User: The surface under this antibody Fv is a largely helical, charge-rich face of a DNA-binding helix-turn-helix protein from Eubacteriales.

The target sequence is: MRTIISGVRLCRLKAGLETSEAAELLGIARGTLYKLEQGYLYPSIKLLNRMRKLYKCSADEILNGLNIKESSKVSECSK

The starting binder is: VH: QVQLVQSGGGVVQPGRSLKLSCLASGYTISSSDMNWVKQRPGRGLEWIGRIGPKSGKTHYNQDFKDRFTISRDKSKNTLYLQMNSLRPEDTAVYYCARDTDIYLADWGQGTLVTVSS VL: DIQMTQSPSTLSASVGDRVTITCKASENIYDLLSWYQQKPGKAPKLLIYGASNLQTGVPSRFSGSGSGTDFTLTISSLQPDDFATYYCGQDSDASFTFGQGTKVEVK

The two are predicted to dock like this:
Amino acid sequence: MRTIISGVRLCRLKAGLETSEAAELLGIARGTLYKLEQGYLYPSIKLLNRMRKLYKCSADEILNGLNIKESSKVSECSK
Amino acid sequence: QVQLVQSGGGVVQPGRSLKLSCLASGYTISSSDMNWVKQRPGRGLEWIGRIGPKSGKTHYNQDFKDRFTISRDKSKNTLYLQMNSLRPEDTAVYYCARDTDIYLADWGQGTLVTVSS
Amino acid sequence: DIQMTQSPSTLSASVGDRVTITCKASENIYDLLSWYQQKPGKAPKLLIYGASNLQTGVPSRFSGSGSGTDFTLTISSLQPDDFATYYCGQDSDASFTFGQGTKVEVK
């Protein structure tokens, strides 16, 4: 079965980092990173910046395809 | 291909110490969380703890924290479990396991430890 | 710590039966649940991750479902190779915890 891959997970995979490696480098728990990748959490602005630098991805790439679960909050960044 | 080959078990008297080994191949041991899991004869699985990839920070099940220590040797690509002050209830098969994400995807064959007086 | 409770503890079944095993978490773990199979004298083997995703090489007769606190492992048509003990597990927080196991044995 194919799973939709969030920008958070895709950017990590492209950077060649395992989940726990990335979590340590981002300064977060590995469970938190996994929940971010599954769409259960949104990254804070500070965390998004650390992800951008670590993964060498744009903020748009990281946020792309982010599937929001159990949350009604959606990004207000529209044109 | 990931493989985990375990060694270091045996029969020991109560109060003694034992160090178990888990040799990894097919990946660099410091790239994943590595875990130890205990299984007493006829019983279920019990997580002992894990060691994190880069920093080597350890996390333990509270029941094991004072007597068991997880470590690794990167140059030998080997994970260790140091067991001190062994008791009869420590008689079990001990497994090492590698995480993929947050799931125990690869397991060693198990090592039997028997603590008898 | 999050407690994982399996039922039943033991299940007697025949080849060809549909087998269902349940696992309940003491608090919400989303879909961050795994299922493991263990045969006597052997290491556990990951069957299902993320509640419903089959690990590579696992036969399609195995399926998983559920989210939140209630999860199910189903074997659609039991085969001789499926007599084993099954465990659910989770590490959605800091500690990995397992269910107590469900032994599937010959009726």

How should I read the comparisons?

Expert: All structures and binding changes here are computational predictions, not observations. Each variant is compared with the template, the best design so far. Numbering is sequential along each chain, and numbered residues without VH or VL belong to the target.

User: Does changing VL aspartate 31 to tyrosine and VL asparagine 53 to leucine push affinity up or down?

Expert: Down, as predicted. VL Asp31 in CDR-L1 lies against Tyr40 and hydrogen-bonds to it, while VL Asn53 has no stable contact. The variant cannot be placed reliably, so losing that bond is only a possible cause.

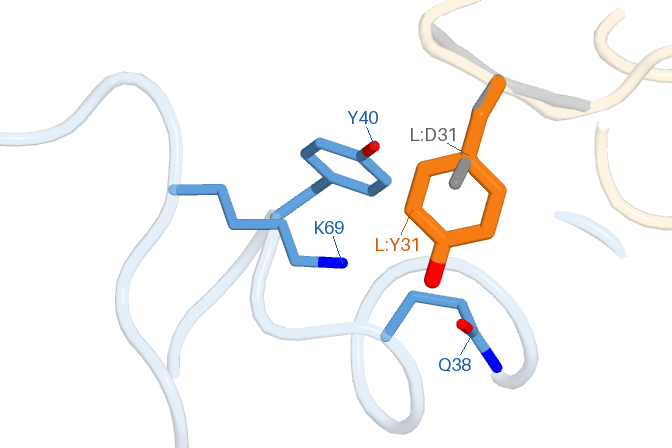
VL aspartate 31 to tyrosine, overlaid on the template's pose near Gln38, Tyr40 and Lys69, with the old side chain gray, the new orange and target residues blue. In every panel, a dashed line is a polar contact in that particular model; the text follows the consensus of the predictions, so the two can differ.

User: Could VH aspartate 33 to tyrosine with VL tyrosine 30 to arginine cost the binder some grip?

Expert: Yes, the predicted grip loosens greatly. VH Asp33 in CDR-H1 hydrogen-bonds to Ser20 and forms a salt bridge with Arg30; VL Tyr30 rests against Lys35 and Tyr40. The new pose is uncertain, but removing an acid and adding a base plausibly suits these positive residues poorly.

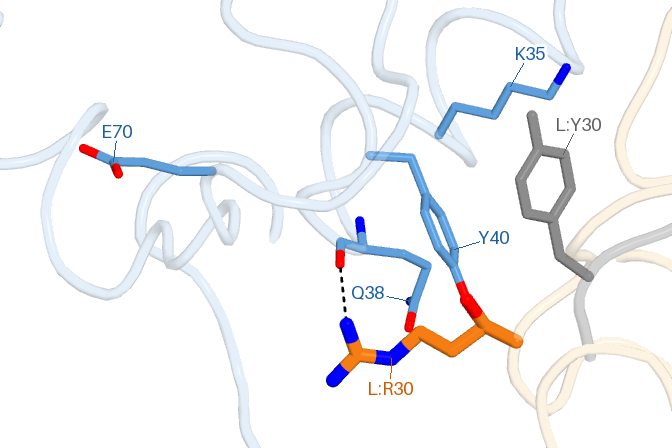
VL tyrosine 30 to arginine, with Lys35, Gln38, Tyr40 and Glu70.

User: Is the binder improved by VH proline 53 to glycine and VH isoleucine 102 to serine?

Expert: It appears not; predicted binding worsens. VH Pro53 in CDR-H2 meets Ser20, Glu21 and Glu24, and VH Ile102 in CDR-H3 meets Arg30 and Tyr34. No dependable pose emerges, though both smaller replacements offer less nonpolar surface.

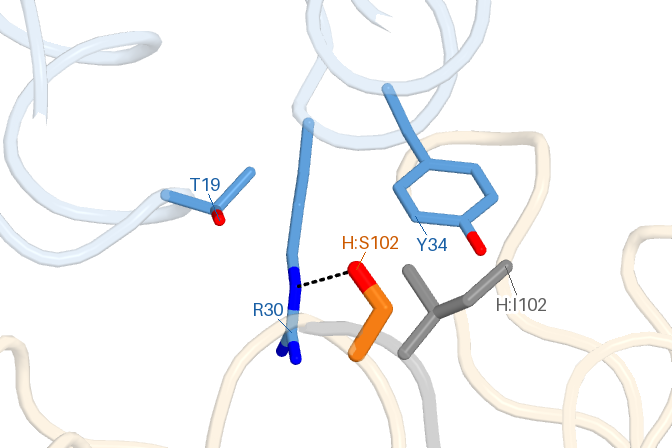
VH isoleucine 102 to serine, with Thr19, Arg30 and Tyr34.

User: How does VH serine 30 to glycine with VH aspartate 101 to asparagine compare with the template?

Expert: It falls short in predicted affinity. VH Ser30 has no lasting contact, but VH Asp101 pairs with Arg9 and Arg12, hydrogen-bonds to Thr19 and touches Tyr34. Asparagine keeps the shape without the charge, a plausible cause, although the variant's placement is unresolved.

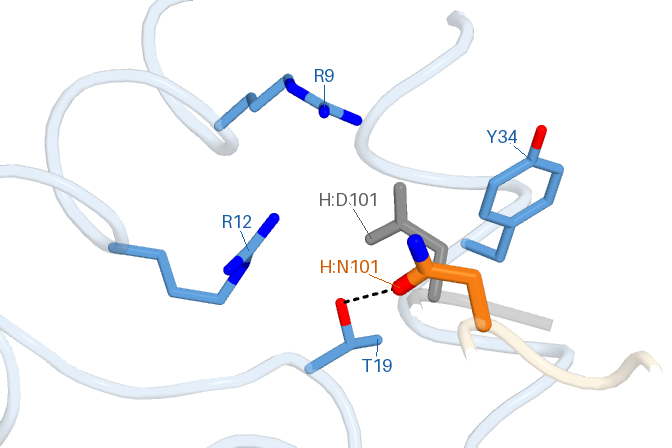
VH aspartate 101 to asparagine, with Arg9, Arg12, Thr19 and Tyr34.

User: Which way does affinity move with VH aspartate 101 to glutamate and VL tyrosine 30 to phenylalanine?

Expert: Neither way, the prediction suggests. VH Glu101 retains the Arg9 salt bridge and Tyr34 contact, but loses Arg12 and Thr19. VL Phe30 still covers Lys35 and Tyr40, so the hydroxyl looks dispensable. The template stays.

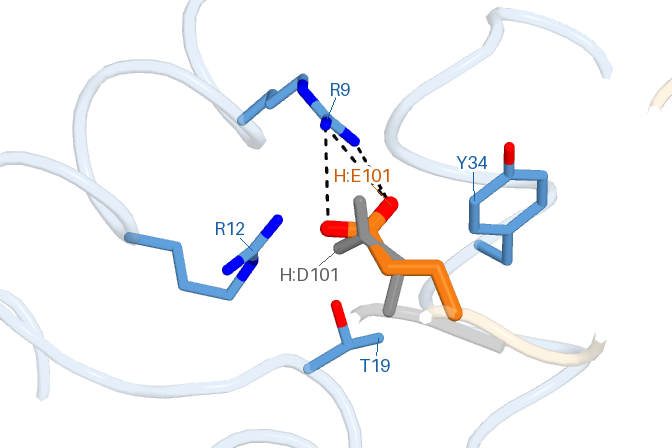
VH aspartate 101 to glutamate, with Arg9, Arg12, Thr19 and Tyr34.

User: Might VH arginine 50 to tyrosine and VL serine 92 to isoleucine loosen the grip?

Expert: Yes, it is expected to loosen. VH Arg50 lies against Arg30 despite their like charges, and VL Ser92 in CDR-L3 has a backbone hydrogen bond with Lys35. Removing the repulsion sounds attractive, but without a trustworthy pose the loss remains unexplained.

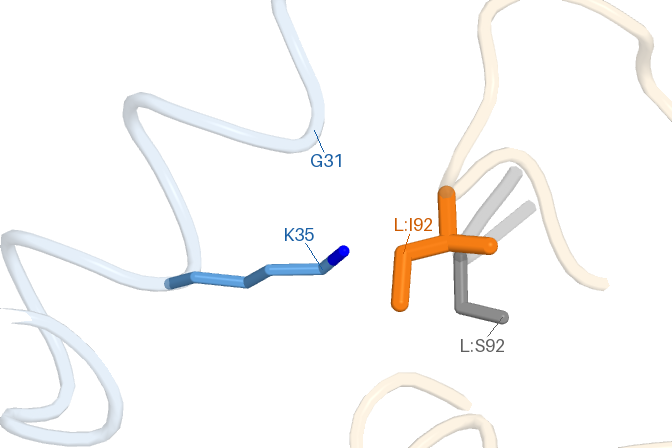
VL serine 92 to isoleucine, with Gly31 and Lys35.

User: Do VH proline 53 to histidine and VH aspartate 101 to tryptophan improve it?

Expert: Apparently not; computed binding weakens, and the pose is unclear. Histidine replaces the compact ring beside Glu21, while tryptophan puts uncharged bulk where an acid pairs with Arg9 and Arg12. Either could be responsible.

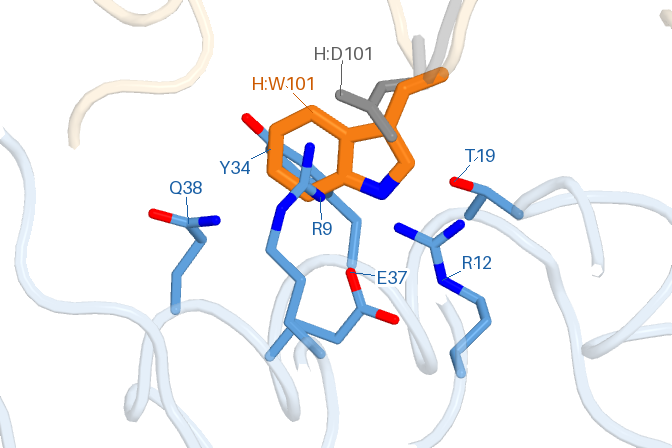
VH aspartate 101 to tryptophan, overlaid on the template's pose near Arg9, Arg12, Thr19, Tyr34, Glu37 and Gln38.

User: Where does the variant with VH serine 32 to lysine and VH glycine 52 to serine stand?

Expert: It outperforms the template in the prediction and takes its place. VH Ser32 has no regular partner, whereas VH Lys32 forms a salt bridge with Glu18. VH Gly52 only grazes Glu24, whereas VH Ser52 hydrogen-bonds to it. Both suit this acidic patch, so either may contribute, even as VH Asp33 loses some packing against Arg30.

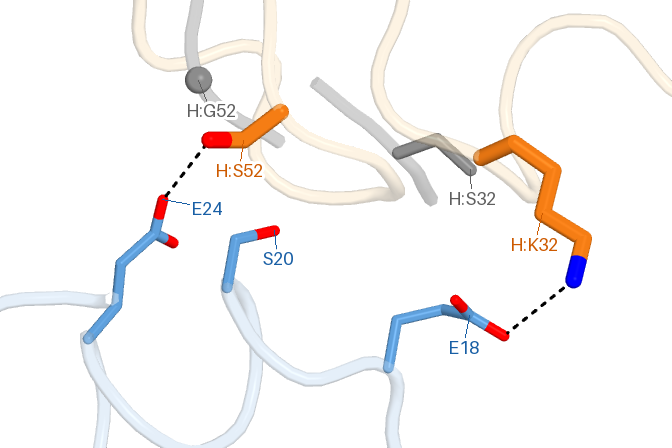
VH glycine 52 to serine and VH serine 32 to lysine, with Glu18, Ser20 and Glu24.

User: Is affinity raised or lowered by VL tyrosine 30 to glutamate and VL serine 92 to isoleucine?

Expert: Lowered, according to the model. VL Glu30 still touches Lys35 and Tyr40 but gains no salt bridge. VL Ile92 packs against Gly31 and Lys35, its backbone hydrogen bond shifting from Lys35 to Gly31. The contacts give no clear cause, though the lost aromatic ring is a candidate.

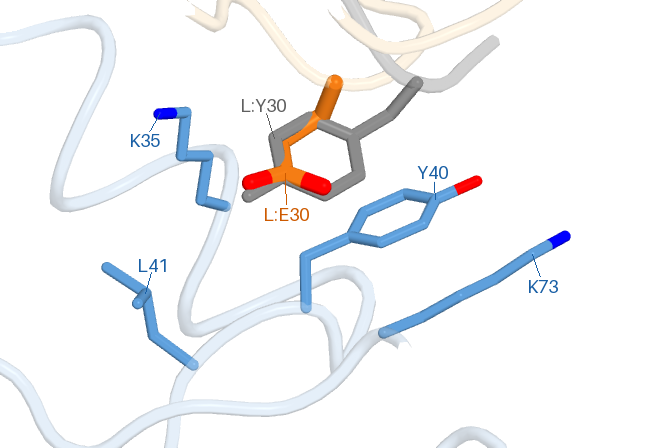
VL tyrosine 30 to glutamate, with Lys35, Tyr40, Leu41 and Lys73.

User: Could VL tyrosine 30 to asparagine and VL leucine 32 to histidine weaken its hold?

Expert: Yes, the predicted hold weakens sharply, with no reliable placement. In the template these CDR-L1 residues together cover Tyr34, Lys35 and Tyr40. More polar side chains probably fit those rings and the lysine's hydrocarbon stem less well.

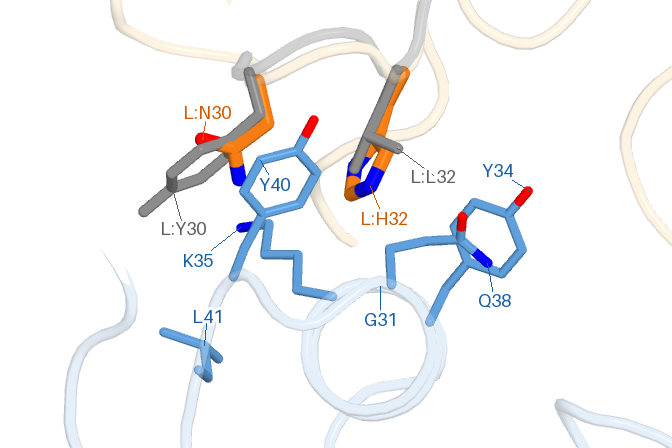
VL leucine 32 to histidine and VL tyrosine 30 to asparagine, overlaid on the template's pose near Gly31, Tyr34, Lys35, Gln38, Tyr40 and Leu41.

User: Is it a better binder with VL tyrosine 30 to leucine and VL tyrosine 49 to arginine?

Expert: It seems not; modelled binding declines. VL Leu30 keeps the Lys35 and Tyr40 contacts, while the framework replacement, VL Arg49, loses a faint touch with Arg2. A flat ring may fit VL position 30 better, but the paired replacement leaves that open.

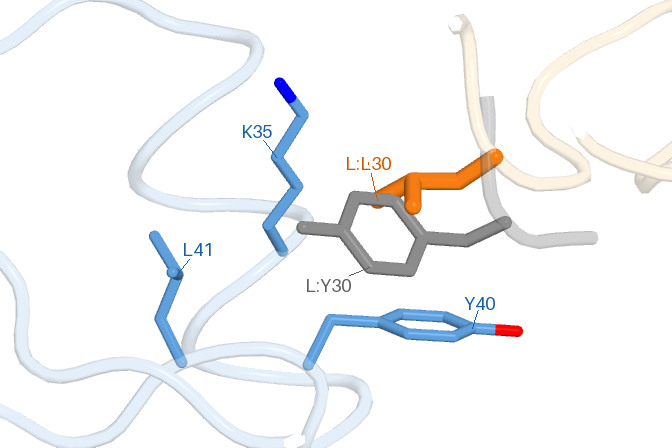
VL tyrosine 30 to leucine, with Lys35, Tyr40 and Leu41.

User: How does VH serine 31 to aspartate with VH tyrosine 103 to tryptophan measure up?

Expert: It beats the template in predicted affinity and is carried forward. VH position 31 only brushes Glu18, before and after. VH Trp103 lies against Tyr34 as the tyrosine does, perhaps helping through its broader ring. VH Asp101 also regains its Thr19 hydrogen bond, absent in the preceding template. The credit cannot be divided.

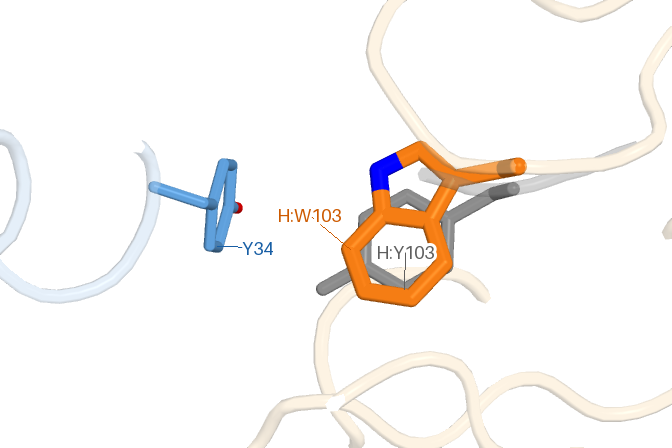
VH tyrosine 103 to tryptophan, with Tyr34.

User: Do VH serine 52 to asparagine and VH proline 53 to tyrosine send affinity up or down?

Expert: Far down, by prediction. VH position 52 makes only glancing contacts in both this template and the variant. VH Pro53 now sits against Glu18 and Glu21, but VH Tyr53 finds no stable partner. Proline's compact, rigid shape may be what seats this loop.

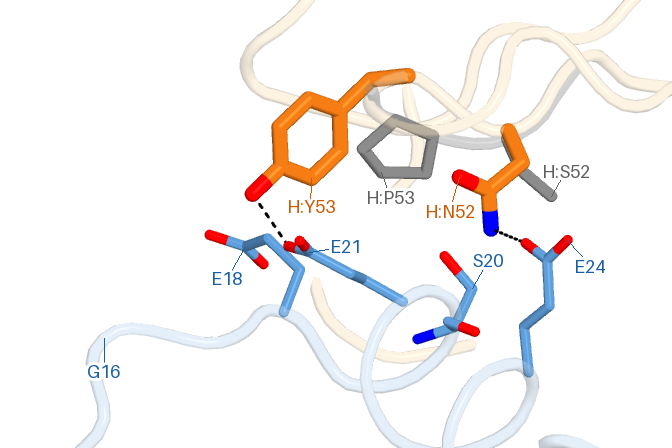
VH serine 52 to asparagine and VH proline 53 to tyrosine, with Gly16, Glu18, Ser20, Glu21 and Glu24.

User: Could VL aspartate 91 to glutamate and VL alanine 94 to asparagine cost it some grip?

Expert: No, the predicted grip tightens, and this becomes the template. VL Glu91 preserves the salt bridge with Arg30, and VL Asn94 just reaches Ala29, where alanine has no steady contact. The longer acid may meet Arg30 more comfortably, but such similar contacts hardly explain the gain.

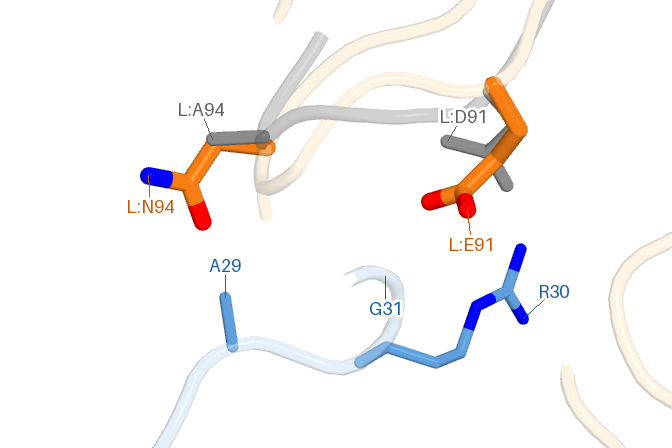
VL aspartate 91 to glutamate and VL alanine 94 to asparagine, with Ala29, Arg30 and Gly31.

User: Does the binder benefit from VH aspartate 31 to serine and VH aspartate 33 to phenylalanine?

Expert: It appears not; predicted binding is much worse, and the pose is undetermined. VH Asp31 merely skims Glu18, so suspicion falls on VH position 33. Phenylalanine can make neither the Ser20 hydrogen bond nor the Arg30 salt bridge, and the variant with tyrosine there fares similarly.

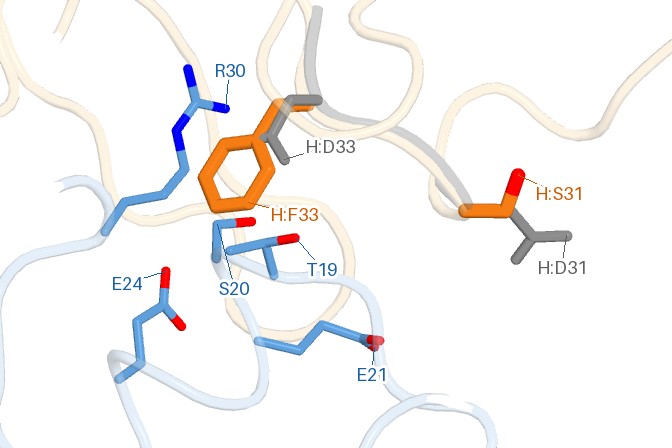
VH aspartate 33 to phenylalanine and VH aspartate 31 to serine, overlaid on the template's pose near Thr19, Ser20, Glu21, Glu24 and Arg30.

User: How does VH lysine 32 to histidine with VH arginine 50 to glutamate rank against the template?

Expert: Far below it in computed affinity. VH His32 loses the Glu18 salt bridge. VH Glu50 might be expected to attract Arg30, but the binder adopts a different pose in which it pairs with Lys56. Reversing a charge need not preserve the surrounding interface.

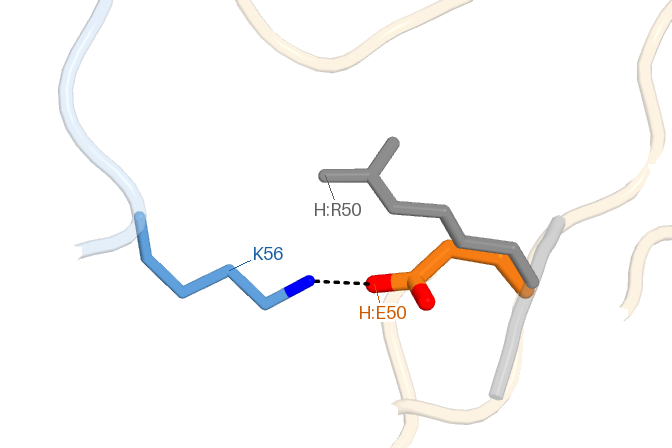
VH arginine 50 to glutamate, with Lys56 and the template overlaid on the variant's pose.

User: Does affinity rise or fall with VH aspartate 31 to histidine and VH aspartate 101 to glutamate?

Expert: It is predicted to fall. VH His31 still grazes Glu18. VH Glu101 keeps Arg9 and Tyr34, adding Arg12 and a backbone hydrogen bond with Arg30, but loses Thr19 and approaches the like-charged Glu37. Elsewhere, VL Leu32 gains Tyr40 and VL Asn94 bonds to Arg30's backbone, while VH Lys32 loses packing with Glu18 and VH Ile102 with Thr19. Since an earlier variant tolerates this glutamate, the cause may be its new context or the histidine.

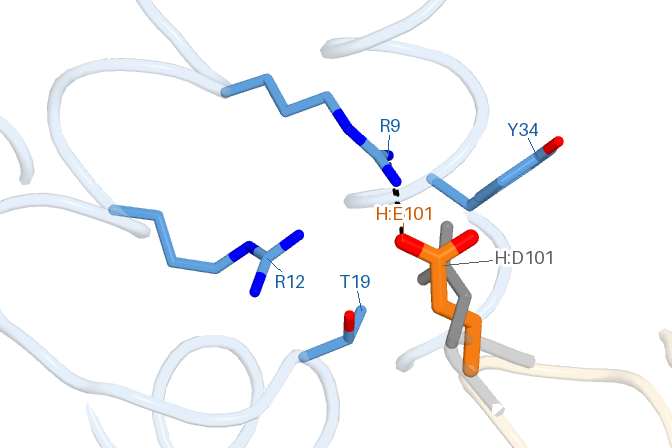
VH aspartate 101 to glutamate, with Arg9, Arg12, Thr19 and Tyr34.

User: Could VH arginine 50 to glutamine and VH isoleucine 102 to glutamate loosen the grip?

Expert: Yes, severely in the prediction, and no convincing pose results. Both original residues lie against Arg30, and VH Ile102 also touches Thr19 and Tyr34. Their packing may matter more than a favorable change in charge.

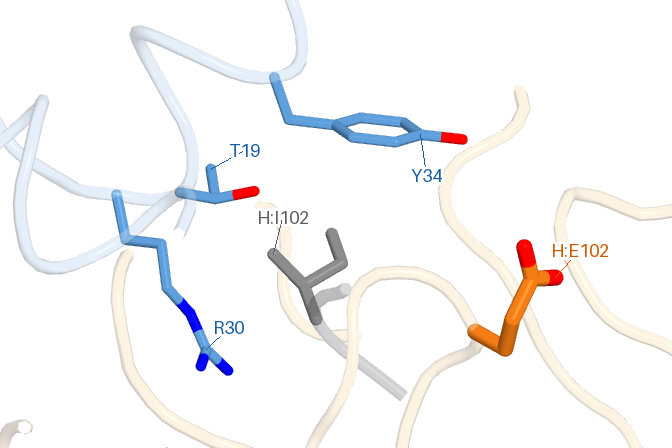
VH isoleucine 102 to glutamate, overlaid on the template's pose near Thr19, Arg30 and Tyr34.

User: Which design is best overall, and what does this target want?

Expert: The best is the current template, carrying VH Asp31, Lys32, Ser52 and Trp103 with VL Glu91 and Asn94. Its predicted binding is far better than the starting design's, with moderate confidence in the interface.

Its sequence is: VH: QVQLVQSGGGVVQPGRSLKLSCLASGYTISDKDMNWVKQRPGRGLEWIGRISPKSGKTHYNQDFKDRFTISRDKSKNTLYLQMNSLRPEDTAVYYCARDTDIWLADWGQGTLVTVSS VL: DIQMTQSPSTLSASVGDRVTITCKASENIYDLLSWYQQKPGKAPKLLIYGASNLQTGVPSRFSGSGSGTDFTLTISSLQPDDFATYYCGQESDNSFTFGQGTKVEVK

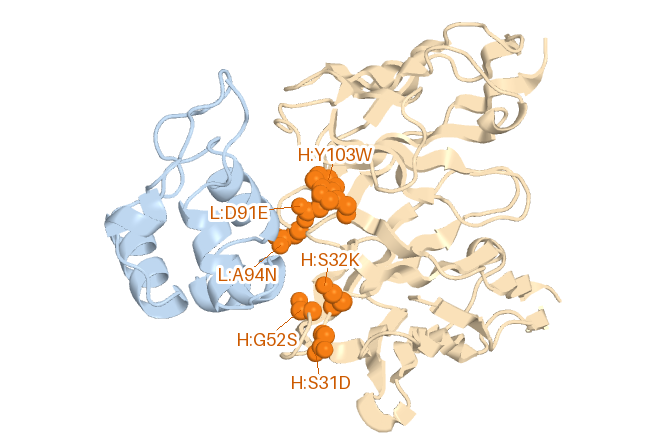
The whole final complex, with the target pale blue, the binder pale orange and side chains that differ from the start as orange spheres.

Because replacements come in pairs, single-position lessons are inferences. The predictions favor acids facing the target's arginines: VH Asp33, VH Asp99 and VL Glu91 at Arg30, and VH Asp101 at Arg9. For the acidic patch, they favor VH Lys32 at Glu18, the small hydrogen-bond donors VH Ser52 and VH Ser55 at Glu24, and compact VH Pro53 beside Glu21.

Around Tyr34, Lys35 and Tyr40, they favor nonpolar and aromatic side chains at VH Ile102, VH Trp103, VL Leu32 and VL Tyr30, with VL Asp31 hydrogen-bonding to Tyr40. They disfavor neutralizing VH Asp33 or VH Asp101, replacing VH Pro53, making the packing residues more polar, and removing VH Arg50 merely because it sits beside a like charge.